Engineer: Our target is a YtxH domain-containing protein, or possibly one domain of it. The site is largely helical, with glycines and alanines set among larger hydrophobic residues and lysines.

The target sequence is: MNNKGKGLLALLGLAGGAFAFWKYKNMTPEEKQNLKDKANETGRKIKEKAGEVEDTISEKYDQLKNAAKREANDLAN

The starting minibinder is: SSEEDAREFANFTLFGGKLLERLTEYMEERGIDATIENISEFLENITYEEFKKIASKVAEEIGDESLEEYVPIYFYIYPEMFSMLAALQ

Here is the predicted structure of the unmutated complex.
């Protein structure tokens, strides 16, 4: 990653940290515990939103995964 | 107190910055460019176990194991943040 990309990602990481701080300060102890339990329980990424599933979203997701795999293969040369 | 809040804010922002840096390094080692779209997809697919391994390494580098308590918060908010950013591009 070049220096310009590192600068942008650093700012996004700091912004994410500020968001996490704000979220943490606004959570009750029960909410914090529920978050820990939810993370441990699911243990994996959740693609679908609560209450619905959409075929178009699934197809876009597969397209993104395939693009990432192609870029990894292209870098072999 | 405001002093404690300032310390917590600094801890959250430092951890957040280092965590994203390590996340993107992990992606690039696997041949995945650290674009907004790819970060969003990676965060949607990563298990908590793998995310926690990356985050624990960051806490070790900072030298503060108590930062591991914050890991679930980042696991929750980072996918939402990057999904929104990817949609705006």
């Amino acid at each position: 990653m070049n220096n310009k990309g590192k600068g942008l990602l650093a700012l996004l990481g700091l912004a994410g940290g500020a968001f996490a701080f704000w979220k943490y300060k606004n959570m009750t102890p029960e909410e914090k515990q529920n978050l820990k339990d939810k993370a441990n329980e699911t243990g994996r990424k959740i693609k679908e939103k609560a209450g619905e599933v959409e075929d178009t979203i699934s197809e876009k997701y597969d397209q993104l995964k395939n693009a990432a795999k192609r870029e990894a293969n292209d870098l072999a040369n | 107190s405001s002093e404690e809040d300032a310390r917590e804010f600094a801890n959250f922002t430092l951890f957040g910055g280092k965590l994203l840096e390590r996340l993107t390094e992990y992606m690039e080692e696997r041949g995945i460019d650290a674009t907004i779209e790819n970060i969003s997809e990676f965060l949607e697919n990563i298990t908590y176990e793998e995310f926690k391994k990356i985050a624990s390494k960051v806490a070790e580098e900072i030298g503060d194991e108590s930062l591991e308590e914050y890991v679930p918060i980042y696991f929750y908010i980072y996918p939402e943040m990057f999904s929104m950013l990817a949609a705006l591009q």

Analyst: All the structures and binding outcomes we discuss are computed, and none is measured. Each mutant is built on the current lead and compared with it, and its substitutions carry forward only if it takes over.

Engineer: First come T13Y and I46K. Binder Thr13, in helix 1, rests against target Ala18, while binder Ile46 sits in a loop without lasting target contact. Is binding lower or higher afterward?

Analyst: Lower, by prediction. No reliable bound arrangement emerges. Tyrosine may be too bulky beside target Ala18, or lysine may unsettle the binder's loop, but the effects can't be separated.

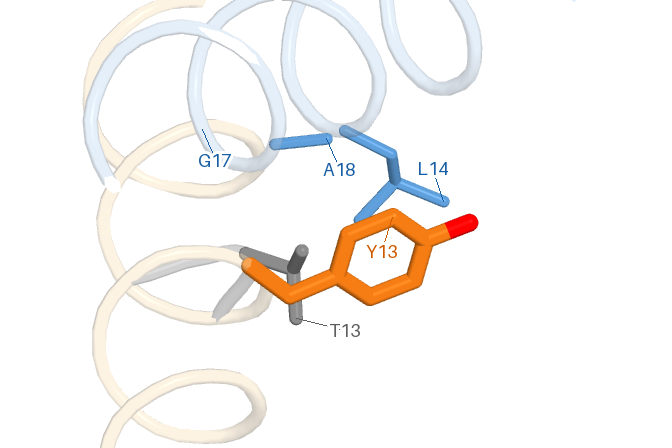
T13Y is overlaid on the earlier pose, with the old side chain gray, the new one orange, and target Leu14, Gly17 and Ala18 blue. Dashes in these pictures mark polar contacts in a single prediction; the text follows the consensus of the predictions, so the two can differ.

Engineer: Binder Phe12 touches target Ala20, Phe21 and Tyr24, and binder Tyr78, in helix 4, covers target Gly16. Does a mutant with F12L and Y78E outperform the current lead?

Analyst: No, it is predicted to underperform badly, and its placement is uncertain. Leucine offers less surface, and glutamate would bring charge into a nonpolar patch. Either could be responsible.

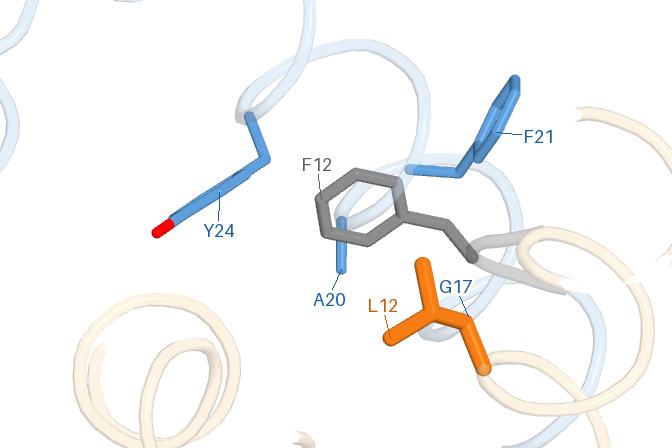
F12L is shown with target Gly17, Ala20, Phe21 and Tyr24.

Engineer: What's the likely effect of E44Q with Y48D? Binder Glu44, in helix 2, has no regular target partner, and binder Tyr48, in helix 3, meets target Ala39 and Asn40.

Analyst: Likely no real change in modelled binding. Binder Gln44 stays unengaged and Asp48 touches target Thr42, perhaps trading one modest contact for another.

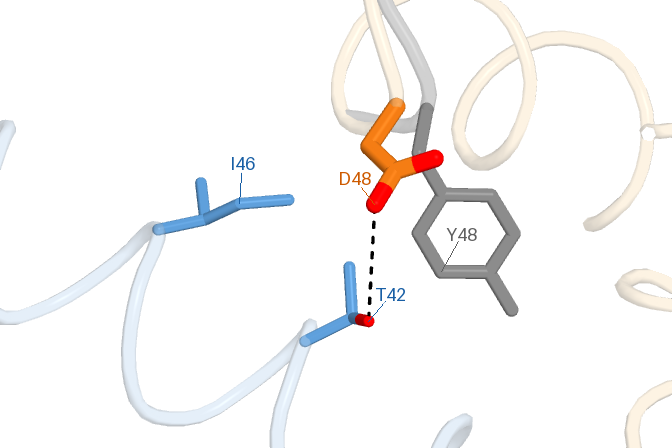
Y48D appears near target Thr42 and Ile46, with the old binder overlaid on the new pose.

Engineer: Binder Gly17, in helix 1, only grazes target Gly13 and Leu14. Would G17A hurt?

Analyst: No, it is predicted to help, and this mutant becomes the current lead. Binder Ala17 packs against target Leu14 and makes a backbone-to-backbone hydrogen bond with target Gly13. The methyl probably fills a small gap, and alanine also favors a helix more than glycine does.

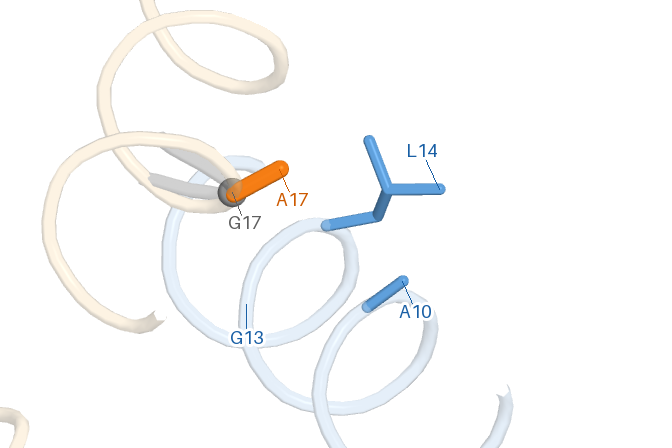
G17A is shown with target Ala10, Gly13 and Leu14.

Engineer: Binder Ile73, in helix 4, contacts target Ala20, Tyr24 and Leu35. Is binding lower or higher after I73L?

Analyst: Neither, as the prediction is essentially the same. Leucine keeps those partners and adds target Lys23, suggesting that either hydrophobic shape fits.

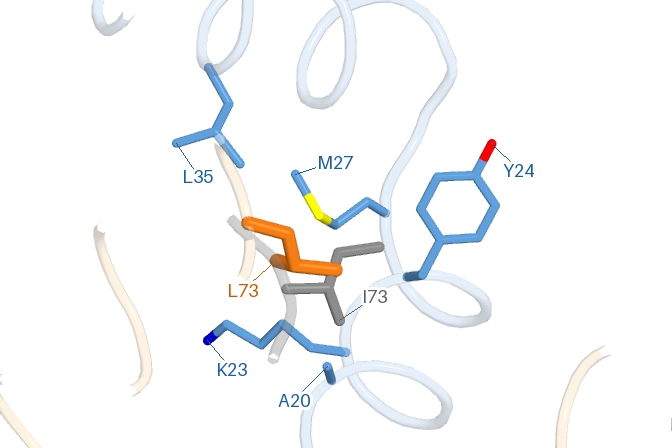
I73L appears among target Ala20, Lys23, Tyr24, Met27 and Leu35.

Engineer: Binder Ala34, in a loop, brushes target Met1 and Leu9. Is it fair to say A34P beats the current lead?

Analyst: No, predicted performance is on par. Proline leans on target Met1, but a chain end is probably too mobile to offer much grip.

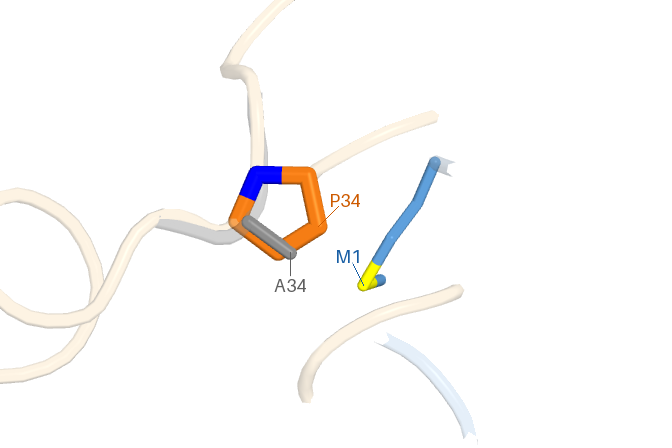
A34P is shown beside target Met1, with the old binder overlaid on the new pose.

Engineer: Binder Gly16, in helix 1, makes faint contact with target Gly13 and Gly17. What should we expect from G16S?

Analyst: Little change in computed binding. Serine hydrogen-bonds to the backbone of both glycines. Binder Thr13 gains contact with target Gly17, and binder Glu69 hydrogen-bonds to target Tyr24. However, binder Ala17, Tyr74 and Tyr78 lose their packing against target Leu14, Gly17 and Gly16, respectively, so gains and losses may cancel.

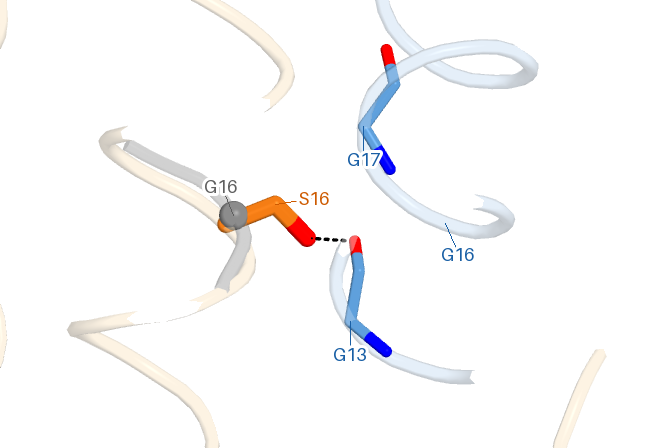
G16S is shown with target Gly13, Gly16 and Gly17.

Engineer: Binder Phe9, in helix 1, lies against target Ala18 and Phe21, and binder Phe82, in helix 4, against target Leu12. Would F9M with F82Y hurt?

Analyst: Yes, it's predicted to hurt severely, leaving no dependable picture of the complex. Methionine gives up a flat ring, and tyrosine may bury a hydroxyl without a partner, though neither can be singled out.

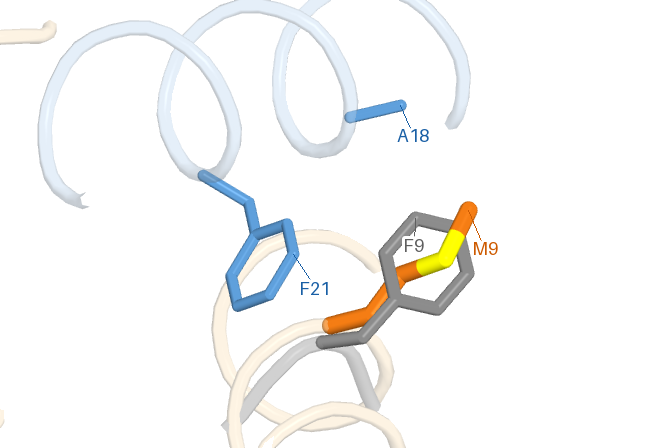
F9M is overlaid on the earlier pose beside target Ala18 and Phe21.

Engineer: Binder Phe75, in helix 4, just reaches target Ala39. Does F75V lower or raise binding?

Analyst: Neither, by prediction. Valine has no persistent target contact. Binder Tyr76 picks up target Lys23 while losing its packing with target Ala39 and its hydrogen bonds to the target backbone at Lys38 and Ala39. The phenylalanine ring seems dispensable.

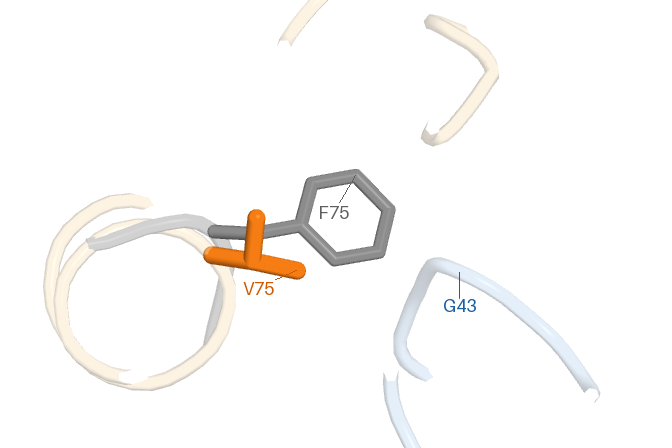
F75V appears with target Gly43, with the old binder overlaid on the new pose.

Engineer: Does F82I, replacing the binder ring that meets target Leu12, outperform the current lead?

Analyst: No, it is predicted to underperform. Isoleucine still touches target Leu12. Binder Tyr48, Ile73 and Met81 gain contacts, while binder Tyr76 loses its hydrogen bond to target Lys38 and binder Ile77 leaves target Lys23. Those exchanges don't clearly explain the drop, but the larger ring may fill this space better.

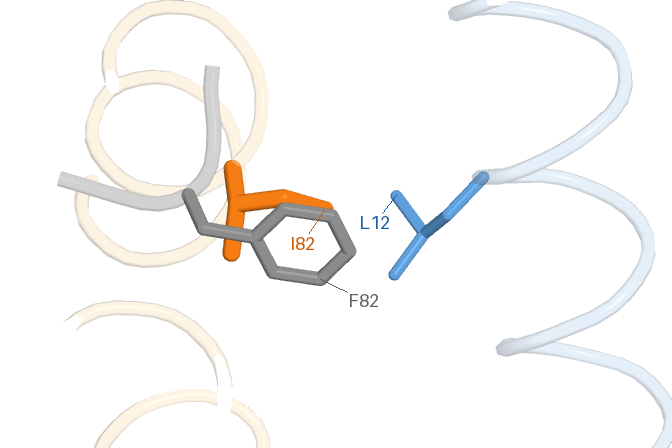
F82I is shown beside target Leu12, with the old binder overlaid on the new pose.

Engineer: Back at binder Gly16, which skims target Gly13 and Gly17, what's the likely effect of G16H?

Analyst: A large predicted loss, with no trustworthy docking arrangement. Glycines let helices approach closely, so there is probably room for serine but not for a histidine ring.

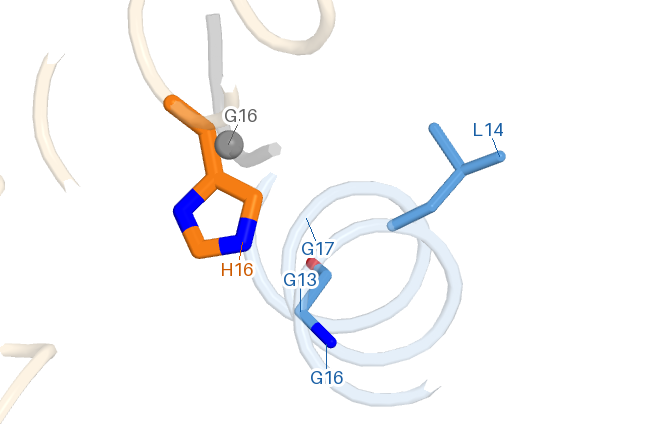
G16H is shown with target Gly13, Leu14, Gly16 and Gly17.

Engineer: Would F75W hurt, enlarging the binder ring that lightly touches target Ala39?

Analyst: No, no real effect is expected. Tryptophan settles against that alanine, while binder Tyr76 loses its hydrogen bond to the backbone of target Lys38. With valine also tolerated, size seems to matter little here.

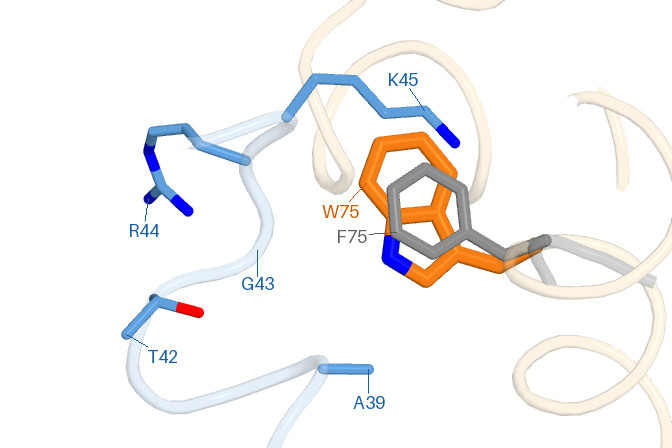
F75W appears with target Ala39, Thr42, Gly43, Arg44 and Lys45.

Engineer: Binder Tyr76, in helix 4, packs against target Leu35, Lys38 and Ala39, and hydrogen-bonds to the last two's backbone and to target Thr42. Is binding lower or higher after Y76E?

Analyst: Higher, in the prediction, so Y76E joins G17A in the current lead. Glutamate exchanges those contacts for a salt bridge with target Lys23. Pairing charges on this lysine-rich surface is apparently worth more than the tyrosine's network.

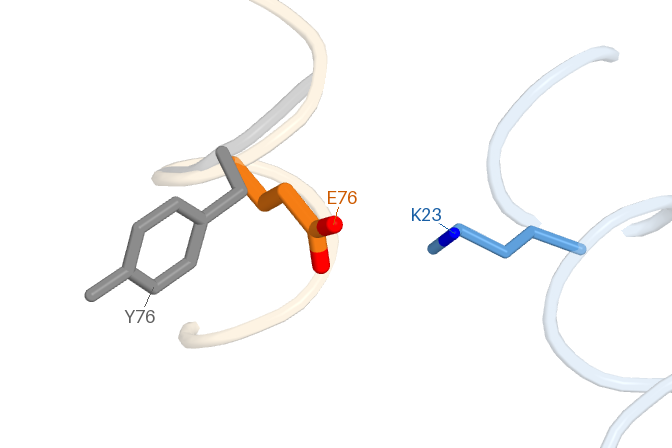
Y76E is shown beside target Lys23, with the old binder overlaid on the new pose.

Engineer: Binder Thr13 still rests on target Ala18. Does T13L beat the current lead?

Analyst: No, computed binding is on par. Leucine spans target Leu14, Gly17 and Ala18, but the binder shifts and its Tyr78 loses a hydrogen bond to the backbone of target Gly13. That may offset the extra packing.

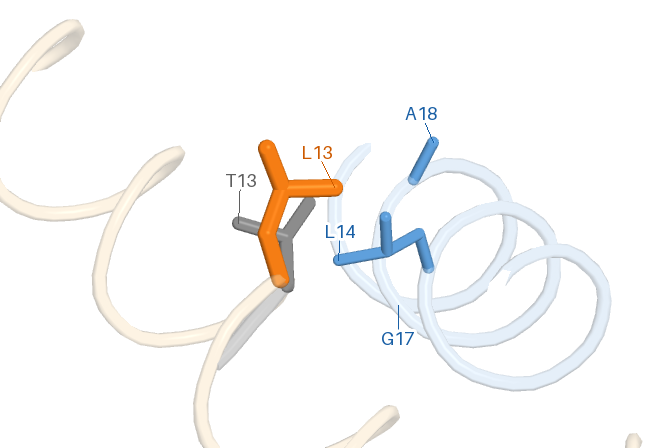
T13L appears with target Leu14, Gly17 and Ala18, with the old binder overlaid on the new pose.

Engineer: In helix 1, binder Phe12 contacts target Ala20, Phe21 and Tyr24, and binder Thr24 contacts target Leu9. What are F12W and T24Y likely to do together?

Analyst: Predicted binding hardly changes. Both new rings keep the same partners. The binder repositions, its Tyr78 gaining packing with target Gly13 and its Met81 leaving target Gly16. The added bulk seems to be accommodated without improving the fit.

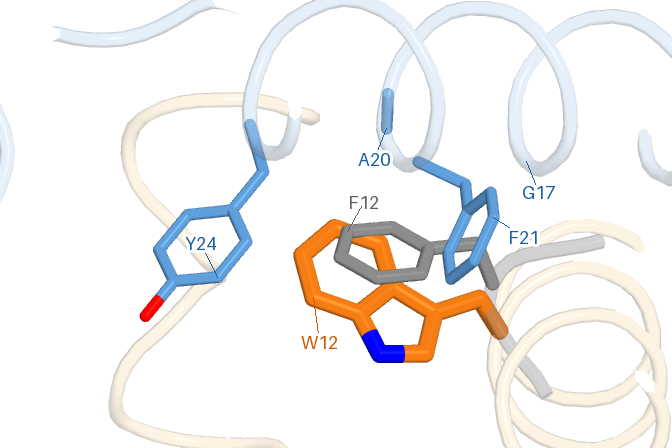
F12W is shown with target Gly17, Ala20, Phe21 and Tyr24.

Engineer: In helix 3, binder Tyr48 touches target Ala39, while binder Lys52 has no consistent target contact. Would Y48D with K52F hurt?

Analyst: No, the pair is predicted to help, and both are kept. Binder Asp48 forms a salt bridge with target Lys45, which binder Glu49 now touches too. Binder Phe52 lies across target Ala39, Thr42, Gly43 and Ile46, where the small residues plausibly leave room for a ring. Y48D makes little difference alongside E44Q, but that is a different background, so neither substitution earns sole credit.

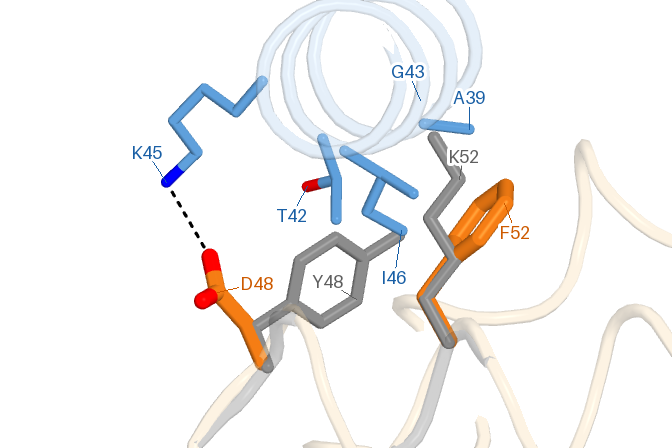
K52F and Y48D appear with target Ala39, Thr42, Gly43, Lys45 and Ile46, with the old binder overlaid on the new pose.

Engineer: Which design is best overall?

Analyst: The one carrying G17A, Y48D, K52F and Y76E. It is predicted to bind far better than the start, with a confidently modelled interface.

Its sequence is: SSEEDAREFANFTLFGAKLLERLTEYMEERGIDATIENISEFLENITDEEFFKIASKVAEEIGDESLEEYVPIYFEIYPEMFSMLAALQ

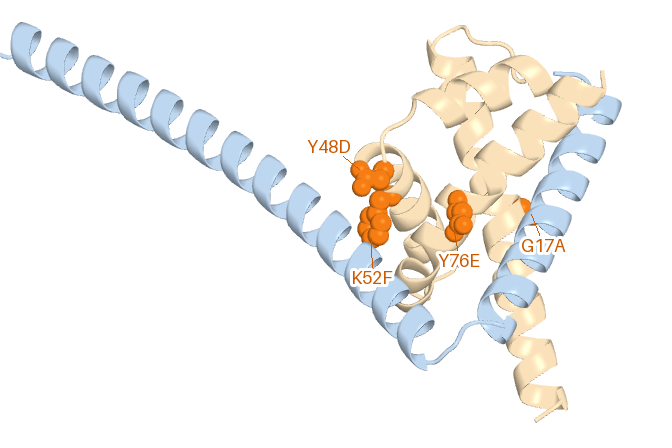
The whole final complex shows the target in pale blue and the binder in pale orange, with side chains that differ from the start as orange spheres.

Engineer: So what does this target want from a binder?

Analyst: The predictions favor a hydrophobic face on binder helices 1 and 4. Binder Phe9 and Phe12 supply rings around target Phe21, binder Ile73 and Ile77 cover target Ala20, and binder Tyr78 lies over target Gly16. Binder Leu20 and Phe82 meet target Leu9 and Leu12. Opposite the target's glycines, small residues suit the binder: glycine or serine at 16, and alanine at 17.

They also favor acidic groups facing lysines, with binder Asp5 and Glu8 at target Lys25 and binder Glu76 at target Lys23. Binder Asp48 at target Lys45 is favored together with an aromatic at binder position 52. Extra contacts alone are no guarantee of a gain. In the binder, the predictions argue against a bulky residue at 16, isoleucine at 82, and the pairs T13Y with I46K, F12L with Y78E, and F9M with F82Y.